# Substitutions in an antibody Fv against YjbR

The target was the YjbR protein: MRFPMDHPLTRRVREICLPFPEATEVLAHGRSTFRAGKRQFAIVGAAHDDVGAVEFIPDELERPALLERDDVFVPPYEGAYGWLALRVEPDAGDWVLLAELIDTSYRQVALQRQLRALDGG

The starting Fv, numbered sequentially along each chain, was: VH: EVQLVESGGGLVQPGGSLRLSCAASGFEYPSLGIHWVRQAPGKGLEWVAYIFGLINIKYYADSVKGRFTISADTSKNTAYLQMNSLRAEDTAVYYCARGDTDSAEAALSFTYWGQGTLVTVSS VL: DIQMTQSPSSLSASVGDRVTITCRASQSIDDYLAWYQQKPGKAPKLLIYSASTLQSGVPSRFSGSRSGTDFTLTISSLQPEDFATYYCQQGENFSSITFGQGTKVEIK

Predicted starting complex, target first:
Amino acid sequence: MRFPMDHPLTRRVREICLPFPEATEVLAHGRSTFRAGKRQFAIVGAAHDDVGAVEFIPDELERPALLERDDVFVPPYEGAYGWLALRVEPDAGDWVLLAELIDTSYRQVALQRQLRALDGG
Amino acid sequence: EVQLVESGGGLVQPGGSLRLSCAASGFEYPSLGIHWVRQAPGKGLEWVAYIFGLINIKYYADSVKGRFTISADTSKNTAYLQMNSLRAEDTAVYYCARGDTDSAEAALSFTYWGQGTLVTVSS
Amino acid sequence: DIQMTQSPSSLSASVGDRVTITCRASQSIDDYLAWYQQKPGKAPKLLIYSASTLQSGVPSRFSGSRSGTDFTLTISSLQPEDFATYYCQQGENFSSITFGQGTKVEIK
């Protein structure tokens, strides 16, 4: 399942991701990806049952607790590199939680100048 | 449908303070990705500040850093611009504005504008 | 900071004229340039974003183009409702937004 650039989930994730310093959106393998330079910090995708999902790099201390959630899973591709995914319905998503997970993910891949812009802000 | 409404403008003396509000409605979900843009009488547009309230991301123009503070109340879908140490050159119509979420390019432009609120800084 | 140099500052034109307004960016901004129309007492109105993409509801007589760091707004056949002030705006990210100084298009 693919999510086009104008899908309601993609639009909401874009609104969360683009405010980060120097964040860009790049379409890769039919999915919207968000990068802090060369490295990705969020990916719009789908779960096995075609429910929308957002992939992120978790804080490793929080990984066990996140995996206990019914709405978190290990994505097929990026999971091998430590990514998790949150299932999100476009009209019923926990946008505060998603924004917090994306913030944590961004901070793990951002350059020092980007972190200074975010924190000094 | 989609609306941005500014309020809080008025007459204030130099060195004084004023708080502007931008109430947003008609968006698909509460979003506080709001810019402030000002225009002095007879002059051009000047970007002032930005807030994304969900995770408290804020940016300011150099001309207002240290004097203006942007904030948001996500439960009210409202952004605020606290303006302190006002100067005569801060006299302007203040607009709030935001982009559209259809694409990255649309998000980085100002699709939606309020009607503006006038701030006059004068003795 | 990215500076936007907009020219001319003003121009006089007649209904039916072709009008060209330019903005130059002080450094590369890719296609992250928008054009706005503003009438007295009104908020600006988005005409074009992404250098050349026409905003929904904007007449096709408006067009935008890019050559390197030079950007052009063209009105192919000026109409009475097009007498206004026009602004360009750059924004590659939300932390740095800059407008050109404006171009006033007046009735000759």
């Amino acid at each position: 399942m693919r999510f086009p650039m104008d899908h309601p989930l993609t639009r909401r994730v874009r609104e969360i991701c683009l405010p980060f310093p120097e964040a860009t959106e790049v379409l890769a393998h039919g999915r919207s990806t968000f990068r802090a330079g060369k490295r990705q910090f969020a990916i719009v995708g789908a779960a096995h049952d075609d429910v929308g999902a957002v992939e992120f790099i978790p804080d490793e201390l929080e990984r066990p607790a996140l995996l206990e959630r019914d709405d978190v899973f290990v994505p097929p591709y990026e999971g091998a590199y430590g990514w998790l995914a949150l299932r999100v319905e476009p009209d019923a998503g926990d946008w505060v939680l998603l924004a917090e997970l994306i913030d944590t993910s961004y901070r793990q891949v951002a350059l020092q100048r980007q972190l200074r812009a975010l924190d000094g802000g | 449908e989609v609306q941005l409404v500014e309020s809080g403008g008025g007459l204030v003396q130099p060195g004084g303070s004023l708080r502007l509000s931008c109430a947003a409605s008609g968006f698909e979900y509460p979003s506080l990705g709001i810019h402030w843009v000002r225009q002095a009488p007879g002059k051009g547009l000047e970007w002032v500040a930005y807030i994304f309230g969900l995770i408290n991301i804020k940016y300011y123009a150099d001309s207002v850093k240290g004097r203006f503070t942007i904030s948001a109340d996500t439960s009210k879908n409202t952004a605020y611009l606290q303006m302190n140490s006002l100067r005569a050159e801060d006299t302007a119509v203040y607009y709030c504005a935001r982009g559209d979420t259809d694409s990255a390019e649309a998000a980085l432009s100002f699709t939606y504008w309020g009607q503006g609120t006038l701030v006059t800084v004068s003795s | 900071d990215i500076q936007m140099t907009q020219s001319p500052s003003s121009l006089s034109a007649s209904v039916g004229d072709r009008v060209t307004i330019t903005c130059r960016a002080s450094q590369s901004i890719d296609d992250y340039l928008a054009w706005y129309q503003q009438k007295p007492g009104k908020a600006p109105k988005l005409l074009i974003y992404s250098a050349s993409t026409l905003q929904s509801g904007v007449p096709s007589r408006f067009s935008g183009s890019r050559s390197g760091t030079d950007f052009t707004l063209t009105i192919s056949s000026l109409q009475p409702e097009d007498f206004a002030t026009y602004y360009c705006q750059q924004g590659e990210n939300f932390s740095s937004i800059t407008f050109g100084q404006g171009t006033k298009v007046e009735i000759k």

All structures, and all judgments of whether binding rose, fell or held, were computed rather than measured.

## Heavy E28D/F52R/A104S/A107Y

F52, in CDR-H2, lay against target E15, I16 and P19. In CDR-H3, A104 grazed target R14, L18 and E25, and A107 grazed L18. E28, in CDR-H1, had no lasting contact.

Predicted affinity was far below that of the start, which remained the working design. No reliable pose emerged. Arginine may suit the nonpolar I16 and P19 poorly, but no substitution was isolated.

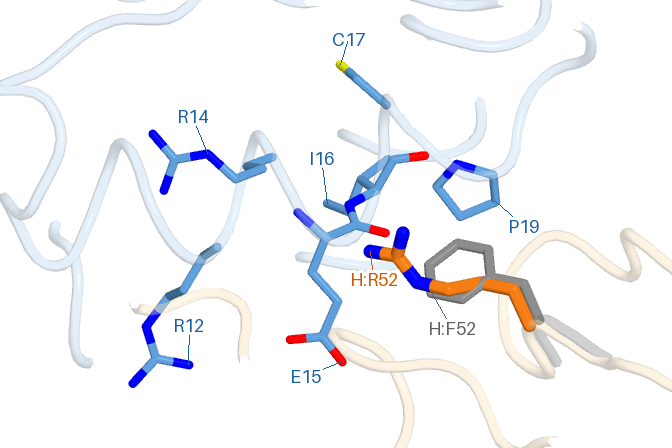
Heavy F52R overlaid on the earlier pose near target E15, I16 and P19, with the old side chain gray, the new orange and the target blue. Throughout, dashed lines are the polar contacts of just the one model drawn; the text counts only contacts that most of the models share.

## Heavy Y29K/I57F/T101E/A107F

Y29 (CDR-H1) rested on target R12 and W95, and I57 (CDR-H2) on P19, F20 and L118. T101 (CDR-H3) touched target R11 and E15 and hydrogen-bonded to R11 and, through its backbone, R14. A107 skimmed L18.

On this prediction, binding would be much weaker, so the mutant was dropped. It could not be placed confidently, and disturbing several contact sites together obscured the cause.

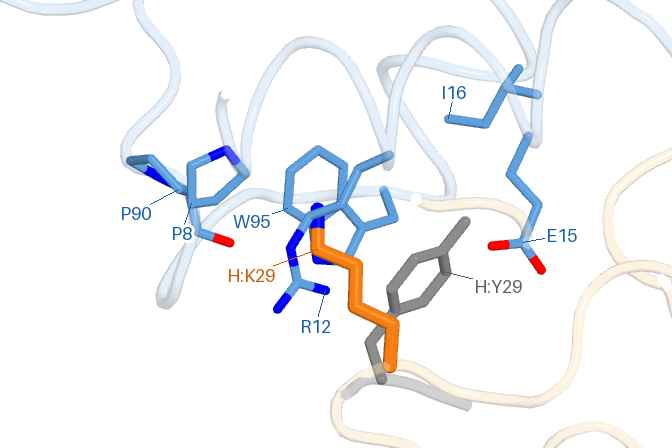
Heavy Y29K overlaid on the earlier pose near target R12 and W95.

## Heavy Y29R, light F94Y

Heavy Y29 covered target R12 and W95, while light F94 (CDR-L3) met L18 and P19.

Against the working design, the pair scored far worse in predicted binding and was set aside. With the pose uncertain, either an arginine beside target R12 or a hydroxyl on a nonpolar patch could have been responsible.

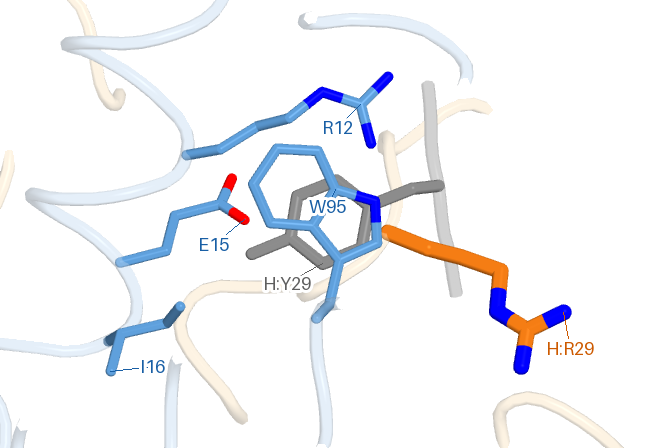
Heavy Y29R near target R12 and W95.

## Heavy F52L/I55E

F52 contacted target E15, I16 and P19. I55, also in CDR-H2, contacted F20 and A99.

This pair greatly impaired predicted binding, gave no dependable pose and was discarded. Glutamate would sit near target E100 and D103, so repulsion is plausible, though F52L may have contributed.

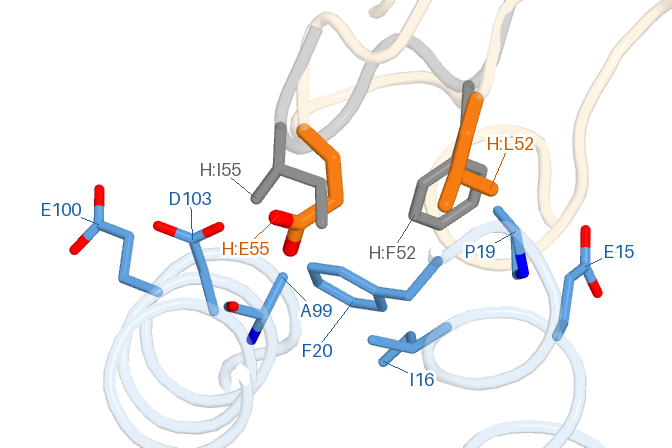
Heavy F52L/I55E overlaid on the earlier pose near target I16, P19, E100 and D103.

## Heavy Y50I/R98N/D102E, light F94Y

Heavy Y50 (CDR-H2) touched target P19, and light F94 touched L18 and P19. In CDR-H3, R98 formed a salt bridge with target E15, while D102 bridged to R11 and hydrogen-bonded through its backbone to R14.

Modelled affinity fell far below the working design's, and nothing was kept. The pose was unresolved, but asparagine cannot replace arginine's charge, one possible cost among several.

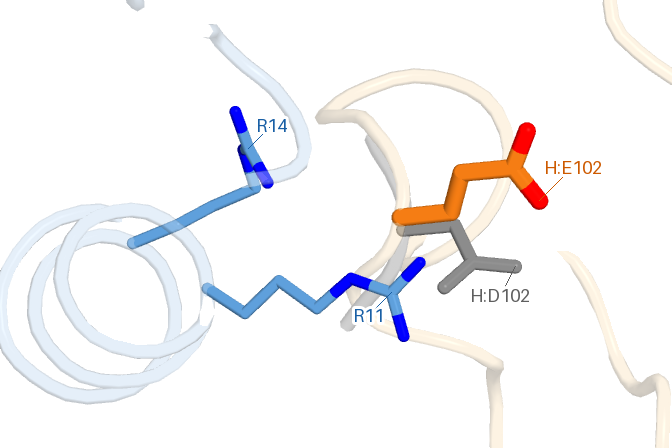
Heavy D102E near target R11 and R14.

## Heavy Y59W/R98N

Y59 (CDR-H2) hydrogen-bonded to the backbone of target P19 and leaned on P21. R98 paired with target E15.

Binding was expected to be much weaker, so the working design stood. W59 preserved both contacts and added target A117, whereas N98 lost hold of E15. Heavy L32 gained contact with E15, and heavy Y29 left R12. The missing salt bridge is the likeliest explanation.

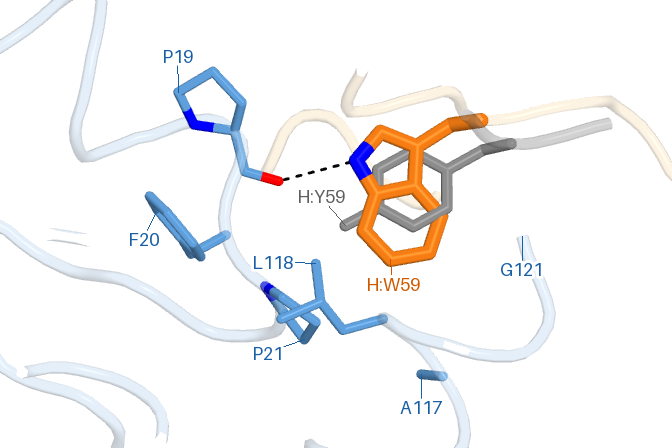
Heavy Y59W near target P19, P21 and A117.

## Heavy R98I/A104D

R98 supplied the bridge to target E15, and A104 brushed R14, L18 and E25.

The computed comparison was again far worse, with no trustworthy pose, and the mutant was abandoned. Every mutant lacking R98 fared badly, suggesting that its charge mattered, although aspartate near target E25 might also have hurt.

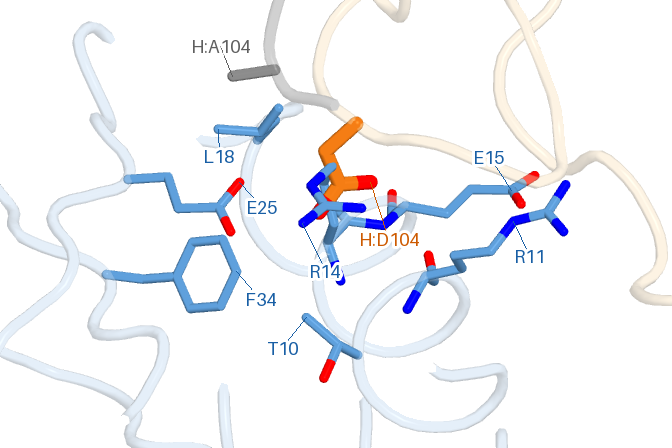
Heavy A104D overlaid on the earlier pose near target R14, L18 and E25.

## Heavy T101D/D102E/A107F/L108R

Within CDR-H3, T101 and D102 engaged target R11 and R14, with T101 also touching E15. A107 hardly reached L18, and L108 made no persistent contact.

These substitutions improved predicted binding, and the mutant became the working design. D101 formed a salt bridge with target R11 despite the nearby acidic E15. E102 gave up its bridge, but both retained backbone bonds to R14. F107 settled against target E15 and L18, and R108 hydrogen-bonded to the A23 backbone. Light N93 gained a bond to the target E22 backbone, while heavy F52 lost P19 and light F94 lost L18.

The broader CDR-H3 contact probably helped. D102E and A107F had both appeared in poorly rated mutants, showing why a combination cannot settle each member's value.

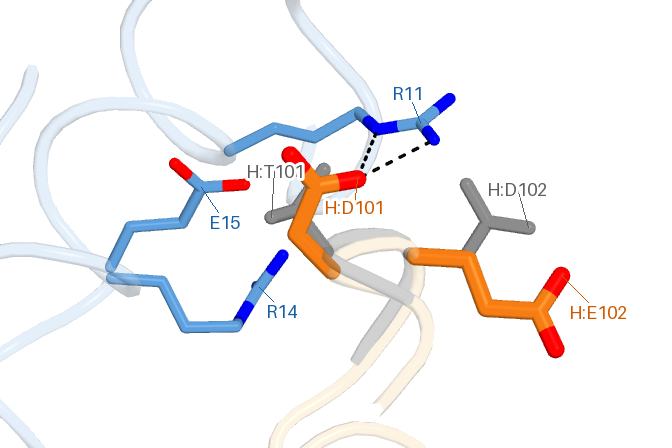
Heavy T101D/D102E near target R11, R14 and E15.

## Heavy D100G, light D31S

Heavy D100 (CDR-H3) formed a salt bridge with target R11. Light D31 (CDR-L1) had no stable partner on the target.

Affinity appeared higher in the model, and both substitutions were carried forward. Neither new residue held a target contact. Heavy F52 regained P19, and light N93 lost its E22 bond. These contacts do not readily explain the gain, though heavy D101 may have made another acid at R11 unnecessary.

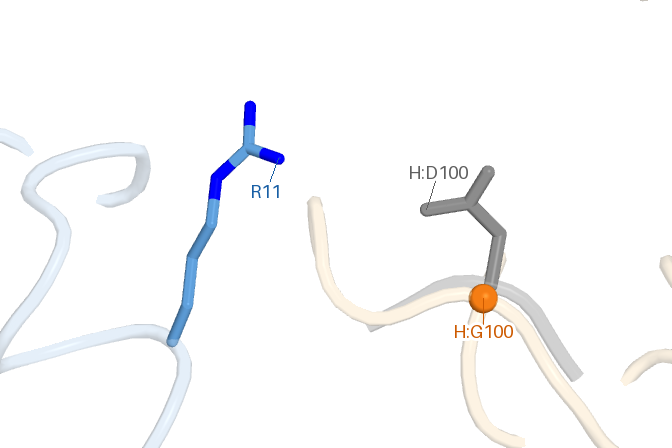
Heavy D100G near target R11.

## Heavy L32A/F52Q

L32 (CDR-H1) made no consistent contact, while F52 lay across target E15, I16 and P19.

By this prediction, binding would be about the same, so the working design was retained. Q52 lost I16 but kept P19 and hydrogen-bonded to the E15 backbone, while A32 just reached E15. The new bond may have offset lost packing, so an aromatic ring seemed dispensable in this combination.

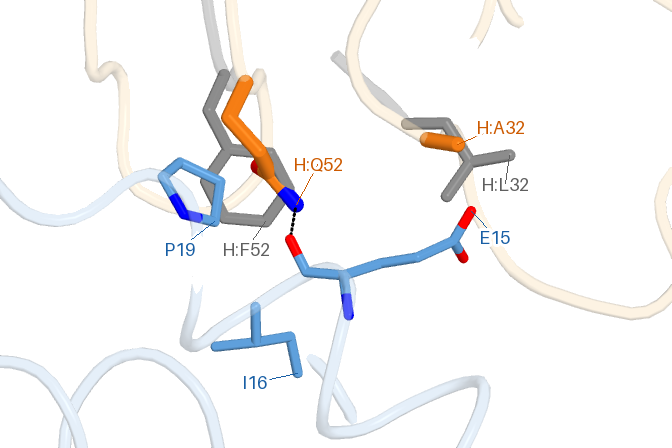
Heavy L32A/F52Q near target E15, I16 and P19.

## Heavy I55V/R108K

I55 sat against target F20 and A99, and R108 bonded to the A23 backbone.

Predicted binding was roughly equivalent, and neither substitution was adopted. Both residues kept those contacts, with V55 adding target D103 and K108 adding L18. Light N93 regained E22, but heavy L54 lost W95 and light F94 lost P19. These conservative exchanges apparently balanced out.

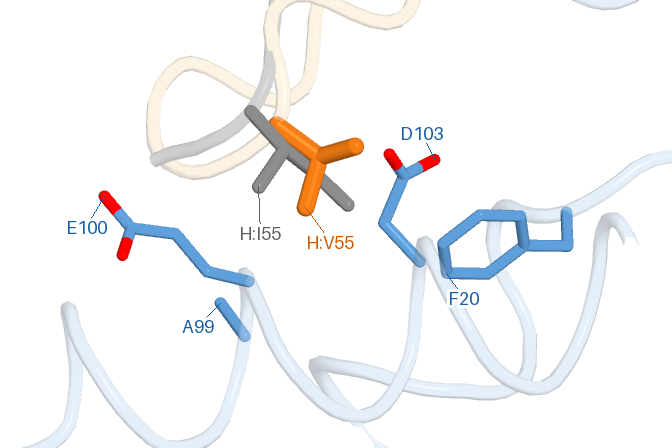
Heavy I55V near target F20, A99 and D103.

## Heavy L54Y/S103L

L54 (CDR-H2) nestled against target W95 and A99. S103 (CDR-H3) only skimmed R14.

The pair sharply reduced predicted binding and was rejected. No credible pose was found. Tyrosine may have crowded the target helix, but the effect of S103L could not be separated.

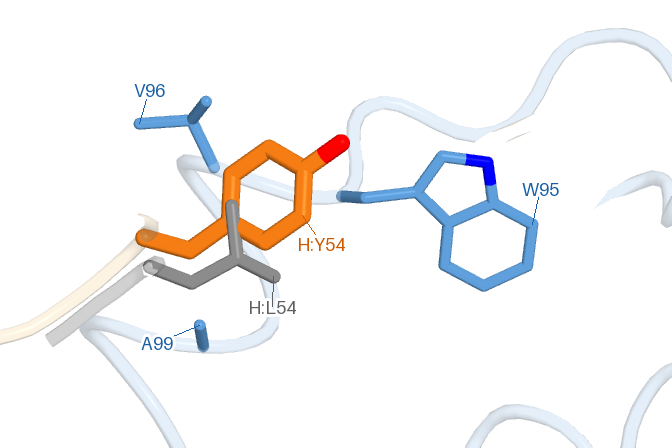
Heavy L54Y near target W95, V96 and A99.

## Heavy D101S/S103Y

D101 bridged to target R11, lay against R11 and E15, and made a backbone bond to R14. S103 grazed R14.

Computed affinity was far lower, leaving the working design unchanged. S101 kept only the backbone bond, and Y103 still scarcely met R14. Losing both charge pairing and packing at R11 probably drove the decline.

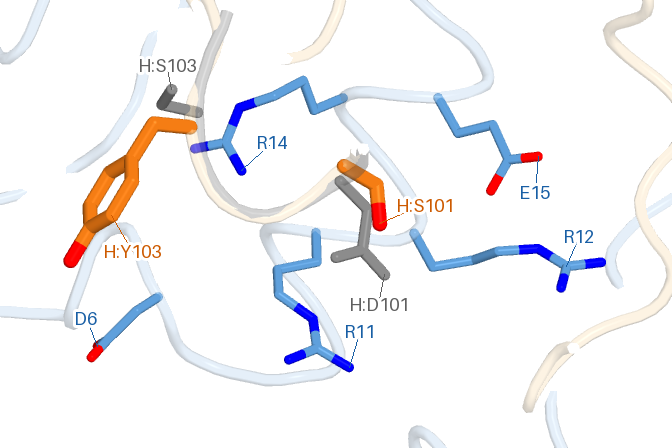
Heavy D101S/S103Y near target R11, R14 and E15.

## Heavy Y29K/F52I/L54V/D101T

Y29 touched target R12 and W95, F52 touched E15, I16 and P19, and L54 touched W95 and A99. D101 held the R11 salt bridge.

The model indicated weaker binding, and the mutant was not kept. K29 made only a backbone bond to target R12, I52 lost E15, and V54 lost W95. T101 preserved packing and the R14 bond without the bridge. Heavy L32 gained R12 and light F94 regained L18, apparently too little compensation for uncovering W95 and losing the charge pair.

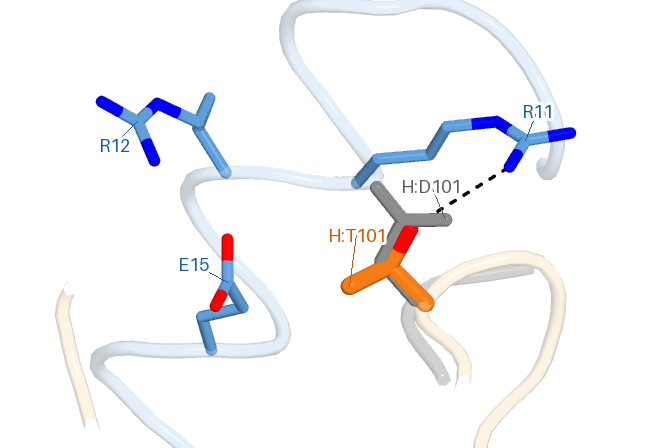
Heavy D101T near target R11, R12 and E15.

## Heavy G33S/I55K

G33 (CDR-H1) had no sustained target contact. I55 rested on target F20 and A99.

This pair strengthened predicted binding and became the working design. K55 left F20, lay along A99 and D103, and formed salt bridges with target E100 and D103. S33 held no contact, and light F94 regained L18. Charge complementarity is the likely reason, consistent with the glutamate and valine mutants at this position, although G33S may have helped indirectly.

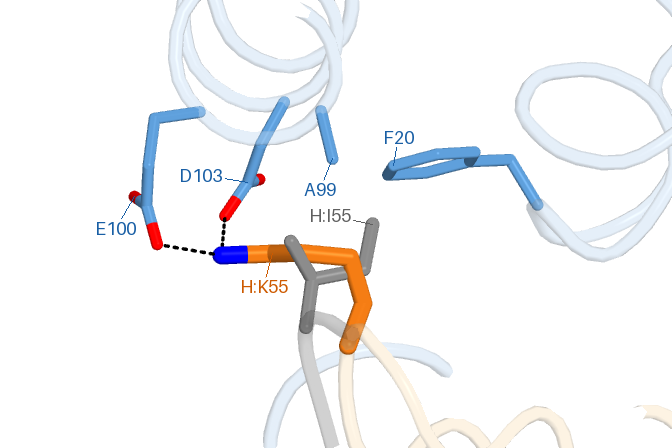
Heavy I55K near target F20, A99, E100 and D103.

## The resulting design

The best design carried heavy G33S/I55K/D100G/T101D/D102E/A107F/L108R and light D31S. It had a confidently modelled interface and far better predicted binding than the start.

Its sequence was: VH: EVQLVESGGGLVQPGGSLRLSCAASGFEYPSLSIHWVRQAPGKGLEWVAYIFGLKNIKYYADSVKGRFTISADTSKNTAYLQMNSLRAEDTAVYYCARGGDESAEAFRSFTYWGQGTLVTVSS VL: DIQMTQSPSSLSASVGDRVTITCRASQSIDSYLAWYQQKPGKAPKLLIYSASTLQSGVPSRFSGSRSGTDFTLTISSLQPEDFATYYCQQGENFSSITFGQGTKVEIK

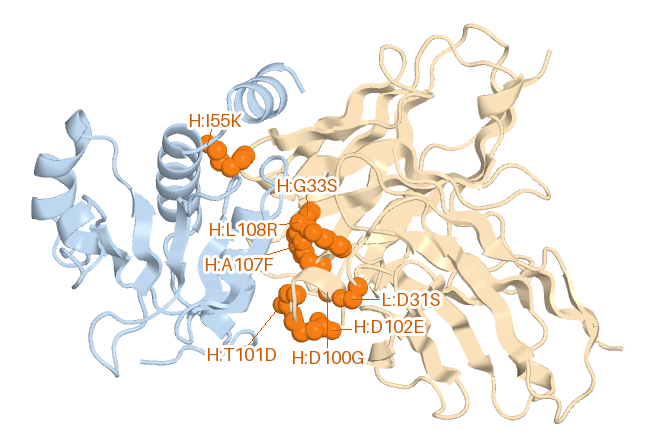
The final complex, with the target pale blue, the binder pale orange and side chains differing from the start as orange spheres.

## What YjbR wants from a binder

The predictions favored well-placed charges: heavy R98 against target E15, heavy D101 against R11, and heavy K55 against E100 and D103.

They also favored nonpolar cover over target I16, L18, P19 and F20, supplied by heavy Y50, F52, I57 and F107 and light F94. Heavy Y29 and P30 covered target W95, and heavy L54 met A99. Heavy Y59 and R108 donated hydrogen bonds to the target backbone. Glutamine at heavy 52, alongside L32A, and lysine at heavy 108, alongside I55V, were tolerated.

The predictions argued against neutralizing heavy R98 or D101, placing an acid at heavy 55, making heavy 29 basic, resizing heavy L54 or giving light F94 a hydroxyl. Each warning came from combined substitutions and remains an inference.